# Fitting a helical minibinder to RelE

The site poses a problem of mixed chemistry: hydrophobic side chains on the target's strands lie among lysines, arginines and an aspartate, so a binder must cover greasy surface while accommodating the charges around it. The target is the addiction module toxin RelE from Rhodospirillales, and the binder has 74 residues. Structures and effects on binding are all computed, and none has been tested experimentally.

Target: MRVISKKKLRQFWEMQGRENSKTELEVWYDVTNKAQWQHFDDVKQSFGSRVDLAYGKTVFDVRNNKYRLICSIDYQRHGVLVLWIGTHKEYDELNKNKGKKLKEL

Starting binder: AEFTEEDFELLEKILDYFFSQKDISPAGKALIKVLKAMLKELKKKSKGTKKERRKLMNVLWEAAFKLAEKLDAA

Predicted starting complex, target first:
């Protein structure tokens, strides 16, 4: 898959207090960049219990529920857009009120 | 249909993401404006040939991927 973008991942792990996300985000990027996903079931095979769907967006668990990574995936063009990265607590705020803010991403 | 509303929305989000980058050059911004105009015409031209519409969508996606590569290298 072609990821848009690694820069957004780097900007996140360069933030104060987010440095411990770097290694798992780099692993996520490497797995995703090498993958040829055709459907969500392929994403689930790659990431198991660490990935789920929410309102048509693909949500990844990064570093044992510490961080969440939200993407939109175009399977026909093999594109992965990184929409949002944050802590699990910040994700819970997005998902409040039946996912009102999460739907807007 | 060949393209969904979600296909167009995703490309719009990608182009908006690149336009918002602090280190995007004026030439990069001008290119993104051209790509957004092309996307708007694609949404209007649902009556073009299947081959022509597919080619234009592929051009838009390849341009988006090349912009990502350029920003990631900086």
């Amino acid at each position: 898959m072609r990821v848009i973008s690694k820069k957004k991942l780097r900007q996140f792990w360069e933030m104060q207090g987010r440095e411990n996300s770097k290694t798992e985000l780099e692993v996520w990027y490497d797995v995703t960049n090498k993958a040829q996903w055709q459907h969500f079931d392929d994403v689930k095979q790659s990431f198991g219990s660490r990935v789920d769907l929410a309102y048509g967006k693909t949500v990844f668990d990064v570093r044992n529920n510490k961080y969440r990574l939200i993407c939109s995936i175009d399977y026909q063009r093999h594109g992965v857009l990184v929409l949002w990265i944050g802590t699990h607590k910040e994700y819970d705020e997005l998902n409040k009120n039946k996912g009102k803010k999460l739907k807007e991403l | 249909a060949e393209f969904t509303e979600e296909d167009f929305e995703l490309l719009e989000k990608i182009l908006d993401y690149f336009f918002s980058q602090k280190d995007i050059s004026p030439a990069g911004k001008a290119l993104i404006k051209v790509l957004k105009a092309m996307l708007k015409e694609l949404k209007k031209k649902s009556k073009g040939t299947k081959k022509e519409r597919r080619k234009l969508m592929n051009v838009l996606w390849e341009a988006a991927f090349k912009l990502a590569e350029k920003l990631d290298a900086a």

The binder approaches with helices 1 and 3. Each candidate makes one or more swaps in the incumbent, the best binder so far, and is compared with it.

## 1. F18L

F18, on binder helix 1, packs against target I4. Given F18L, the model would expect greatly improved binding, and this candidate becomes the incumbent. The leucine only grazes I4, while binder Y17 gains packing against target S5. Perhaps the smaller side chain lets the helix settle more comfortably, though the contacts hardly explain so large a gain.

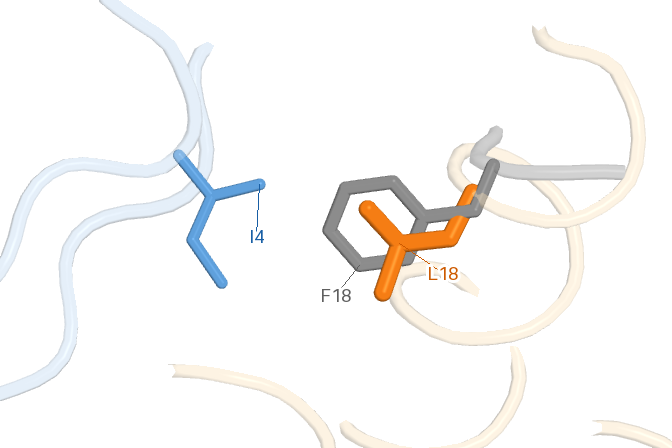
F18L beside target I4, with the old side chain gray, the new one orange and target residues blue. In every panel, a dashed line is a polar contact in that particular model; the text follows the consensus of the predictions, so the two can differ.

## 2. F65L

F65, on helix 3, lies against target R2, I4 and G79. Introduced into the binder, F65L gives a compromised predicted affinity. Leucine keeps R2 and I4 but no longer reaches G79. Glycine leaves backbone exposed, which a flat ring probably covers better than a shorter, branched side chain.

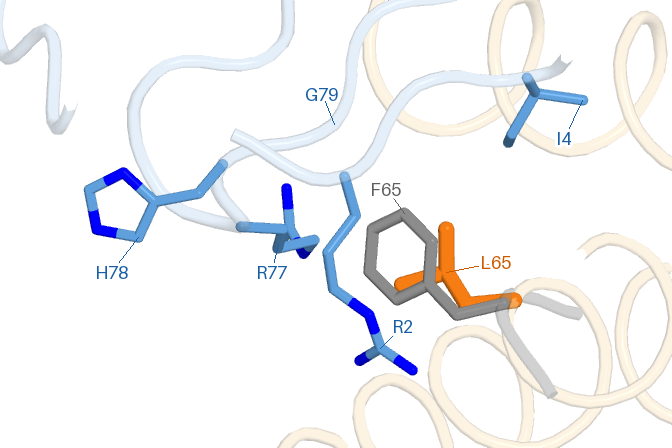
F65L with target R2, I4 and G79.

## 3. L10Q+W61P

L10, on helix 1, packs against target D74 and L81, and W61, on helix 3, against target D74 and R77. With L10Q+W61P, modeled binding comes out much weaker than for the incumbent. The glutamine hydrogen-bonds to the backbone of target S72 but loses L81, and the proline retains only R77. Lost hydrophobic cover and a proline-strained helix could both contribute.

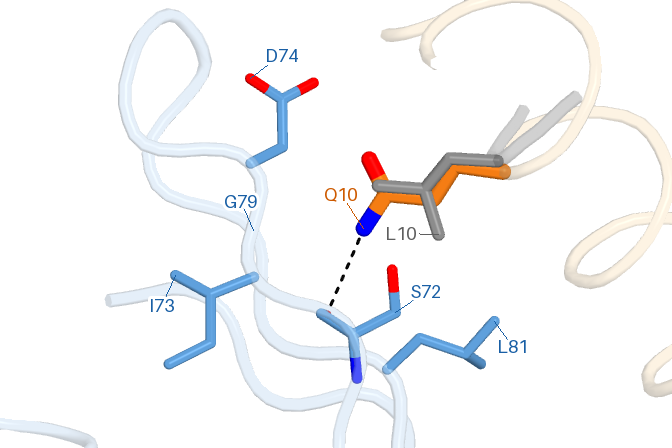
L10Q with target S72, D74 and L81.

## 4. D7P+F65E

D7, on helix 1, forms a salt bridge with target R77 while sitting near the like-charged target D74; F65 covers target R2, I4 and G79. With D7P+F65E, this binder is predicted to grip the target far worse. Proline merely packs against R77, glutamate keeps only R2, and binder E62 loses its salt bridge to R2. The pair gives up both charge pairing and nonpolar cover, so neither swap can be singled out.

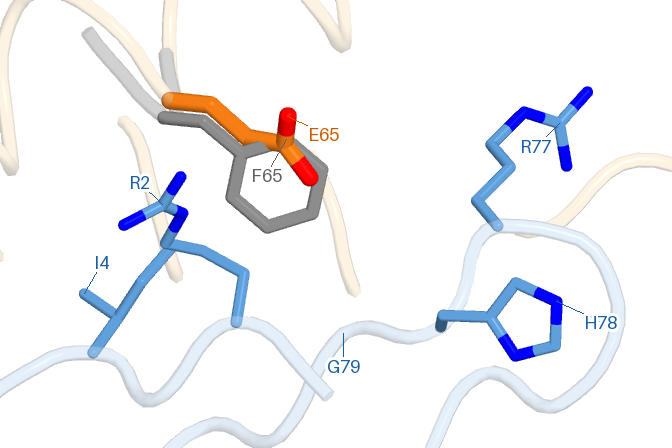
F65E with target R2, I4 and G79.

## 5. D23E+M57H

D23, in a binder loop, makes a salt bridge with target K7, and M57, on helix 3, just brushes target R77. In terms of predicted binding, D23E+M57H is a step backward from the incumbent. Glutamate keeps the bridge and adds packing, while histidine remains marginal. Binder N58 now hydrogen-bonds to R77 and binder D7 loses its bridge there, possibly a poor exchange.

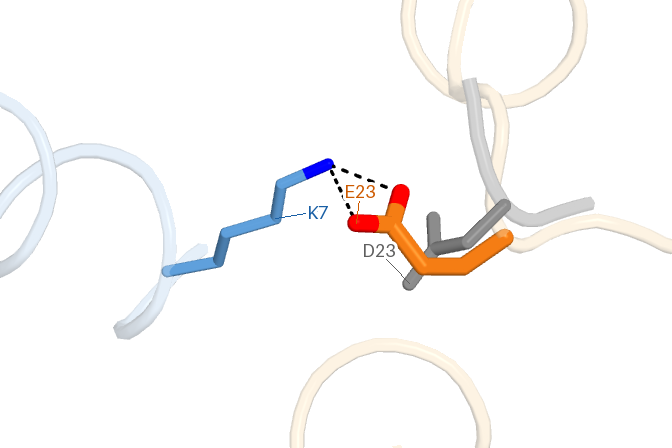
D23E beside target K7.

## 6. L10F+Q21M

L10 rests on target D74 and L81, while the loop residue Q21 scarcely meets target K7. Given L10F+Q21M, the model would expect diminished binding. The ring spreads over target S72, I73, D74, G79, V80 and L81, and methionine stays at the edge of K7. R77 again trades binder D7 for N58. The ring may crowd the site, although the methionine could share responsibility.

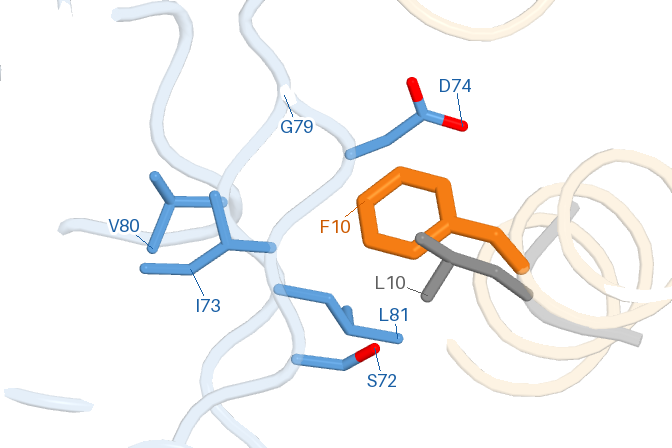
L10F among target S72, I73, D74, G79, V80 and L81.

## 7. A1Q+L71V

A1, at the binder's N terminus, has no lasting target contact, and L71, on helix 3, only grazes target K7. Introduced into the binder, A1Q+L71V gives an improved predicted affinity, and the new incumbent carries both swaps along with F18L. Glutamine remains free, whereas valine packs against K7. A snugger fit along the lysine's aliphatic stem is a plausible reason, but neither swap is tested alone.

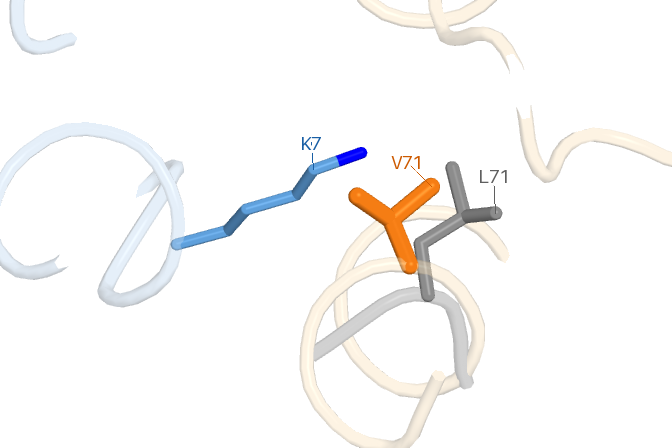
L71V beside target K7.

## 8. A74L

A74, the binder's last residue, makes only glancing contact with target R10. With A74L, computed binding comes out weaker than for the incumbent. Leucine engages R10 no better, so it may just add exposed hydrophobic surface; the contacts offer no clear explanation.

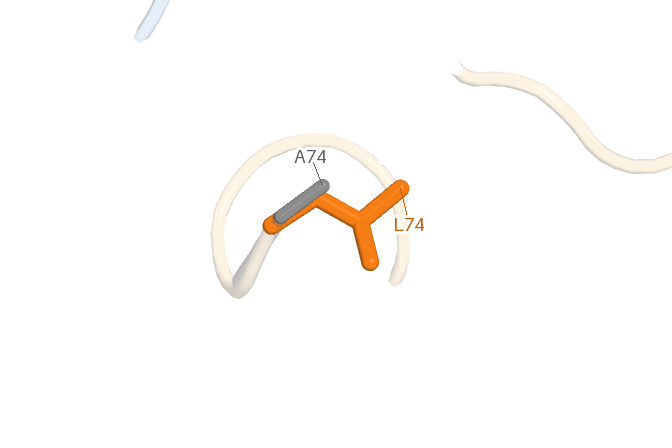
A74L, with no target residue close enough to draw.

## 9. L10I+N58T

In the incumbent, L10 packs against target S72, D74 and L81, and N58, on helix 3, brushes target R77. With L10I+N58T, this binder is predicted to grip the target about the same, so the incumbent stays. Isoleucine loses L81 and threonine lets go of R77, while binder W61 picks up target G79. An aliphatic side chain of the same size seems acceptable at position 10.

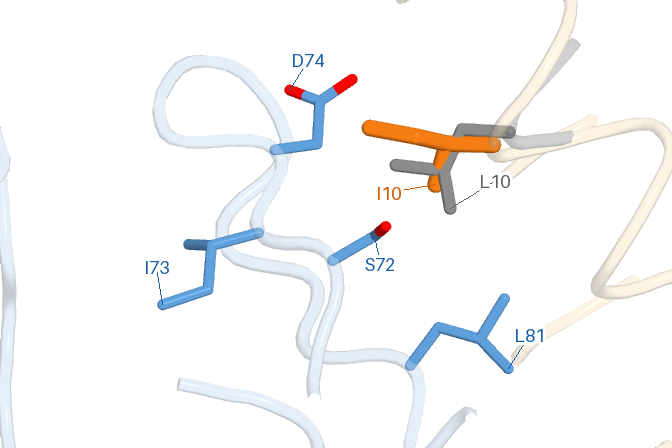
L10I with target S72, D74 and L81.

## 10. N58T

Here N58, with its faint contact to target R77, is swapped alone. In terms of predicted binding, N58T is neither a gain nor a loss, and it is not kept. Threonine makes no persistent contact, suggesting that the asparagine contributes little and that L10I is roughly neutral too.

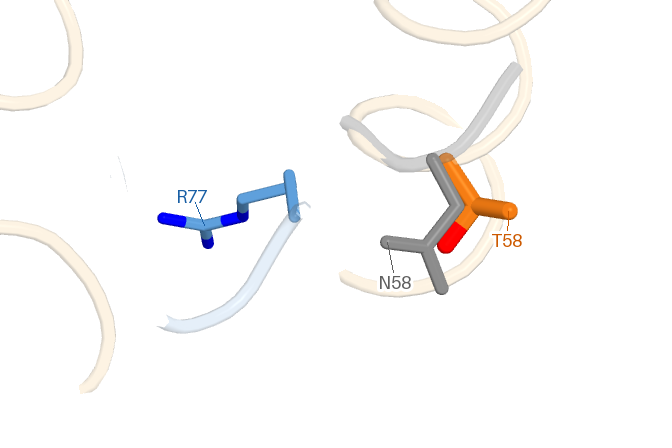
N58T near target R77.

## 11. Q21W+W61R

Q21 now hydrogen-bonds to target K7, and W61 lies against target D74 and R77. Given Q21W+W61R, the model would expect sharply diminished binding. No reliable bound arrangement emerges, so there are no new contacts to read. An arginine could be repelled by R77, and a tryptophan could be awkward in the loop, but both ideas are conjecture.

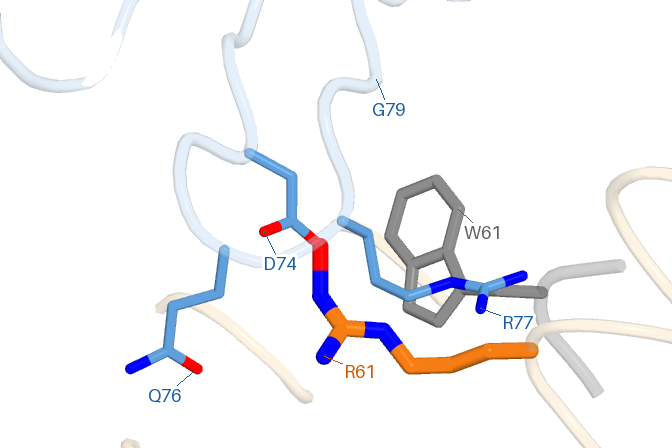
W61R with target D74 and R77.

## 12. I14S+M57H

I14, on helix 1, packs against target I4 and L81, while M57 skims target R77. Introduced into the binder, I14S+M57H gives a severely compromised predicted affinity. Serine hardly reaches either hydrophobic partner, and histidine has no stable contact. Binder F3 and D7 also lose their hold on R77. Uncovering the nonpolar patch is probably costly, though disruption around R77 may matter as much.

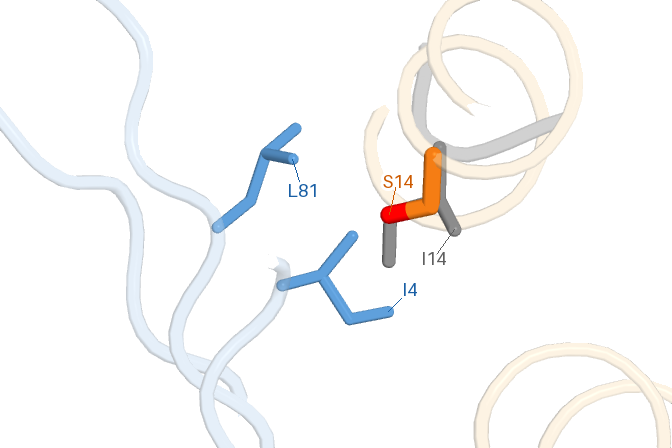
I14S with target I4 and L81.

## 13. E2T+M57H

E2, in the binder's N-terminal loop, makes no sustained target contact, and M57 lies at the fringe of target R77. With E2T+M57H, modeled binding comes out far weaker than for the incumbent. Threonine stays unengaged. Binder H57 and N58 both hydrogen-bond to R77, but F3 and D7 release it, and binder Q21 loses its bond to target K7. The new hydrogen bonds apparently fail to compensate.

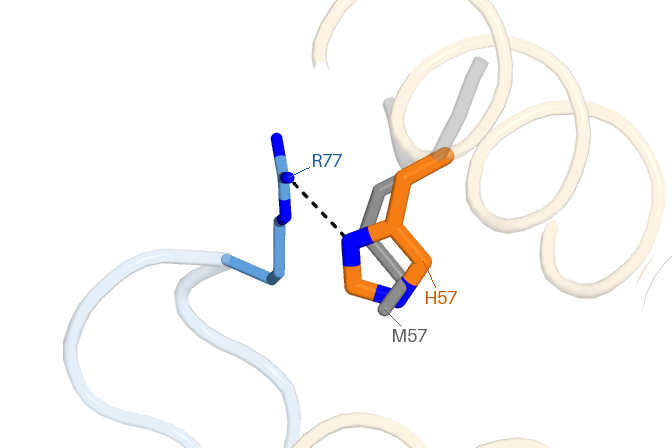
M57H beside target R77.

## 14. E2T+N58T

E2 has no regular partner on the target, and N58 only grazes target R77. With E2T+N58T, this binder is predicted to grip the target much worse. Neither threonine holds a contact, and binder V71 comes off target K7. Since N58T alone is neutral, suspicion falls on E2T, at least in this pairing. The contacts explain little, but removing a negative charge could weaken attraction to this basic surface.

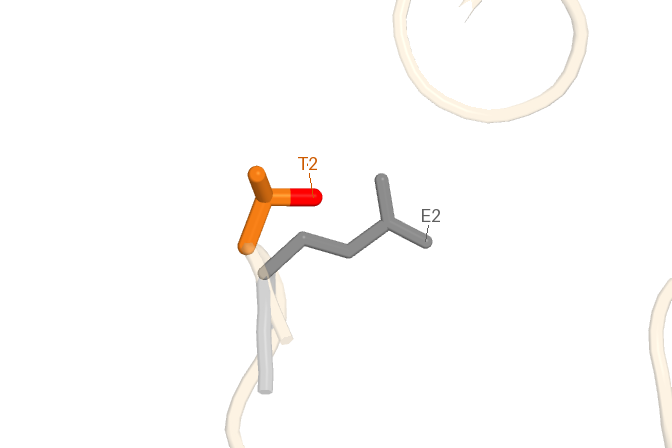
E2T, with no target residue near enough to draw.

## 15. D23H+W61Q

D23 pairs with target K7, and W61 covers target D74 and R77. In terms of predicted binding, D23H+W61Q is a large step backward from the incumbent. The model cannot place this binder with confidence. Losing a salt bridge and a broad aromatic face together is a reasonable explanation, though their shares are unknown.

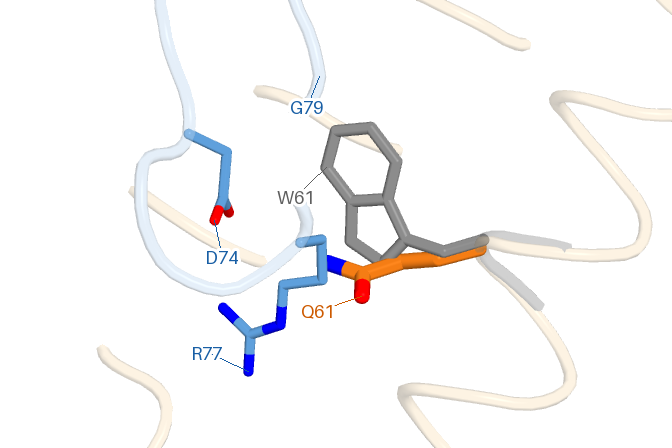
W61Q laid onto the earlier design's pose, with target D74, R77 and G79.

## 16. S25A+M57H

S25, in a binder loop, has no consistent target contact, and M57 lightly touches target R77. Given S25A+M57H, the model would expect greatly diminished binding. Alanine remains unengaged, while R77 again takes hydrogen bonds from binder H57 and N58 and parts from F3 and D7. Every candidate containing M57H loses the D7 bridge, which implicates the histidine, although it never appears alone.

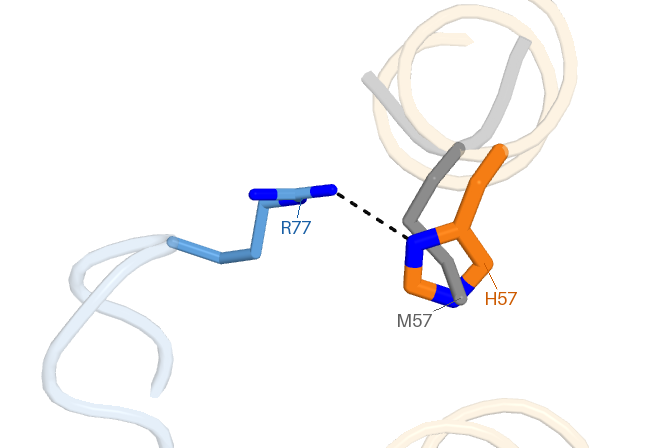
M57H next to target R77.

## What this target wants

The best design is candidate 7, carrying A1Q+F18L+L71V. Its modeled interface is confident, and it is predicted to bind far better than the start.

Final binder: QEFTEEDFELLEKILDYLFSQKDISPAGKALIKVLKAMLKELKKKSKGTKKERRKLMNVLWEAAFKLAEKVDAA

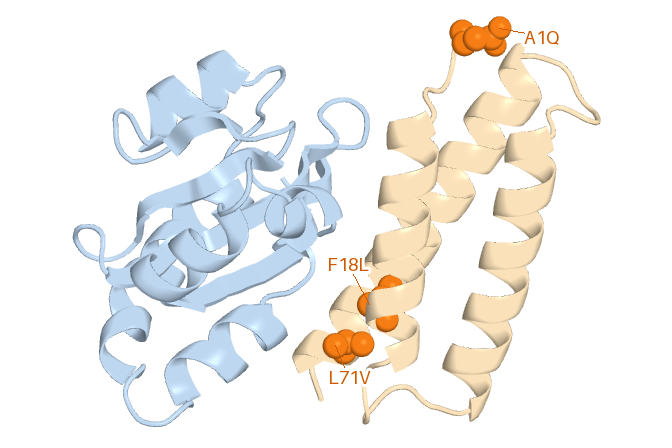
The final complex, with the target pale blue, the binder pale orange and side chains that differ from the start as orange spheres.

The predictions favor a hydrophobic center fitted to target I4 and L81, supplied by binder L10, I14, Y17, F65 and A68. Size matters by position: leucine outperforms phenylalanine at binder position 18, phenylalanine outperforms leucine at 65, and leucine or isoleucine suits 10. Tryptophan at 61 appears to suit target D74 and R77, since every candidate replacing it fares much worse, albeit always with another swap.

Around that center, the favored design meets positive charges with acids: binder D7 with target R77, D23 with target K7, and E62 and E69 with target R2. Binder F3 also packs against R77, while Q21 and V71 engage K7. Binder Y17 hydrogen-bonds to target S5, and binder K13 and D72 to the target's backbone.

The predictions argue against polar replacements in the hydrophobic center, prolines in the contacting helices, histidine at binder position 57 and leucine at the C terminus. They also favor keeping binder E2, despite its lack of steady contact. Above all, they discourage new contacts to target R77 that come at the expense of its salt bridge with binder D7.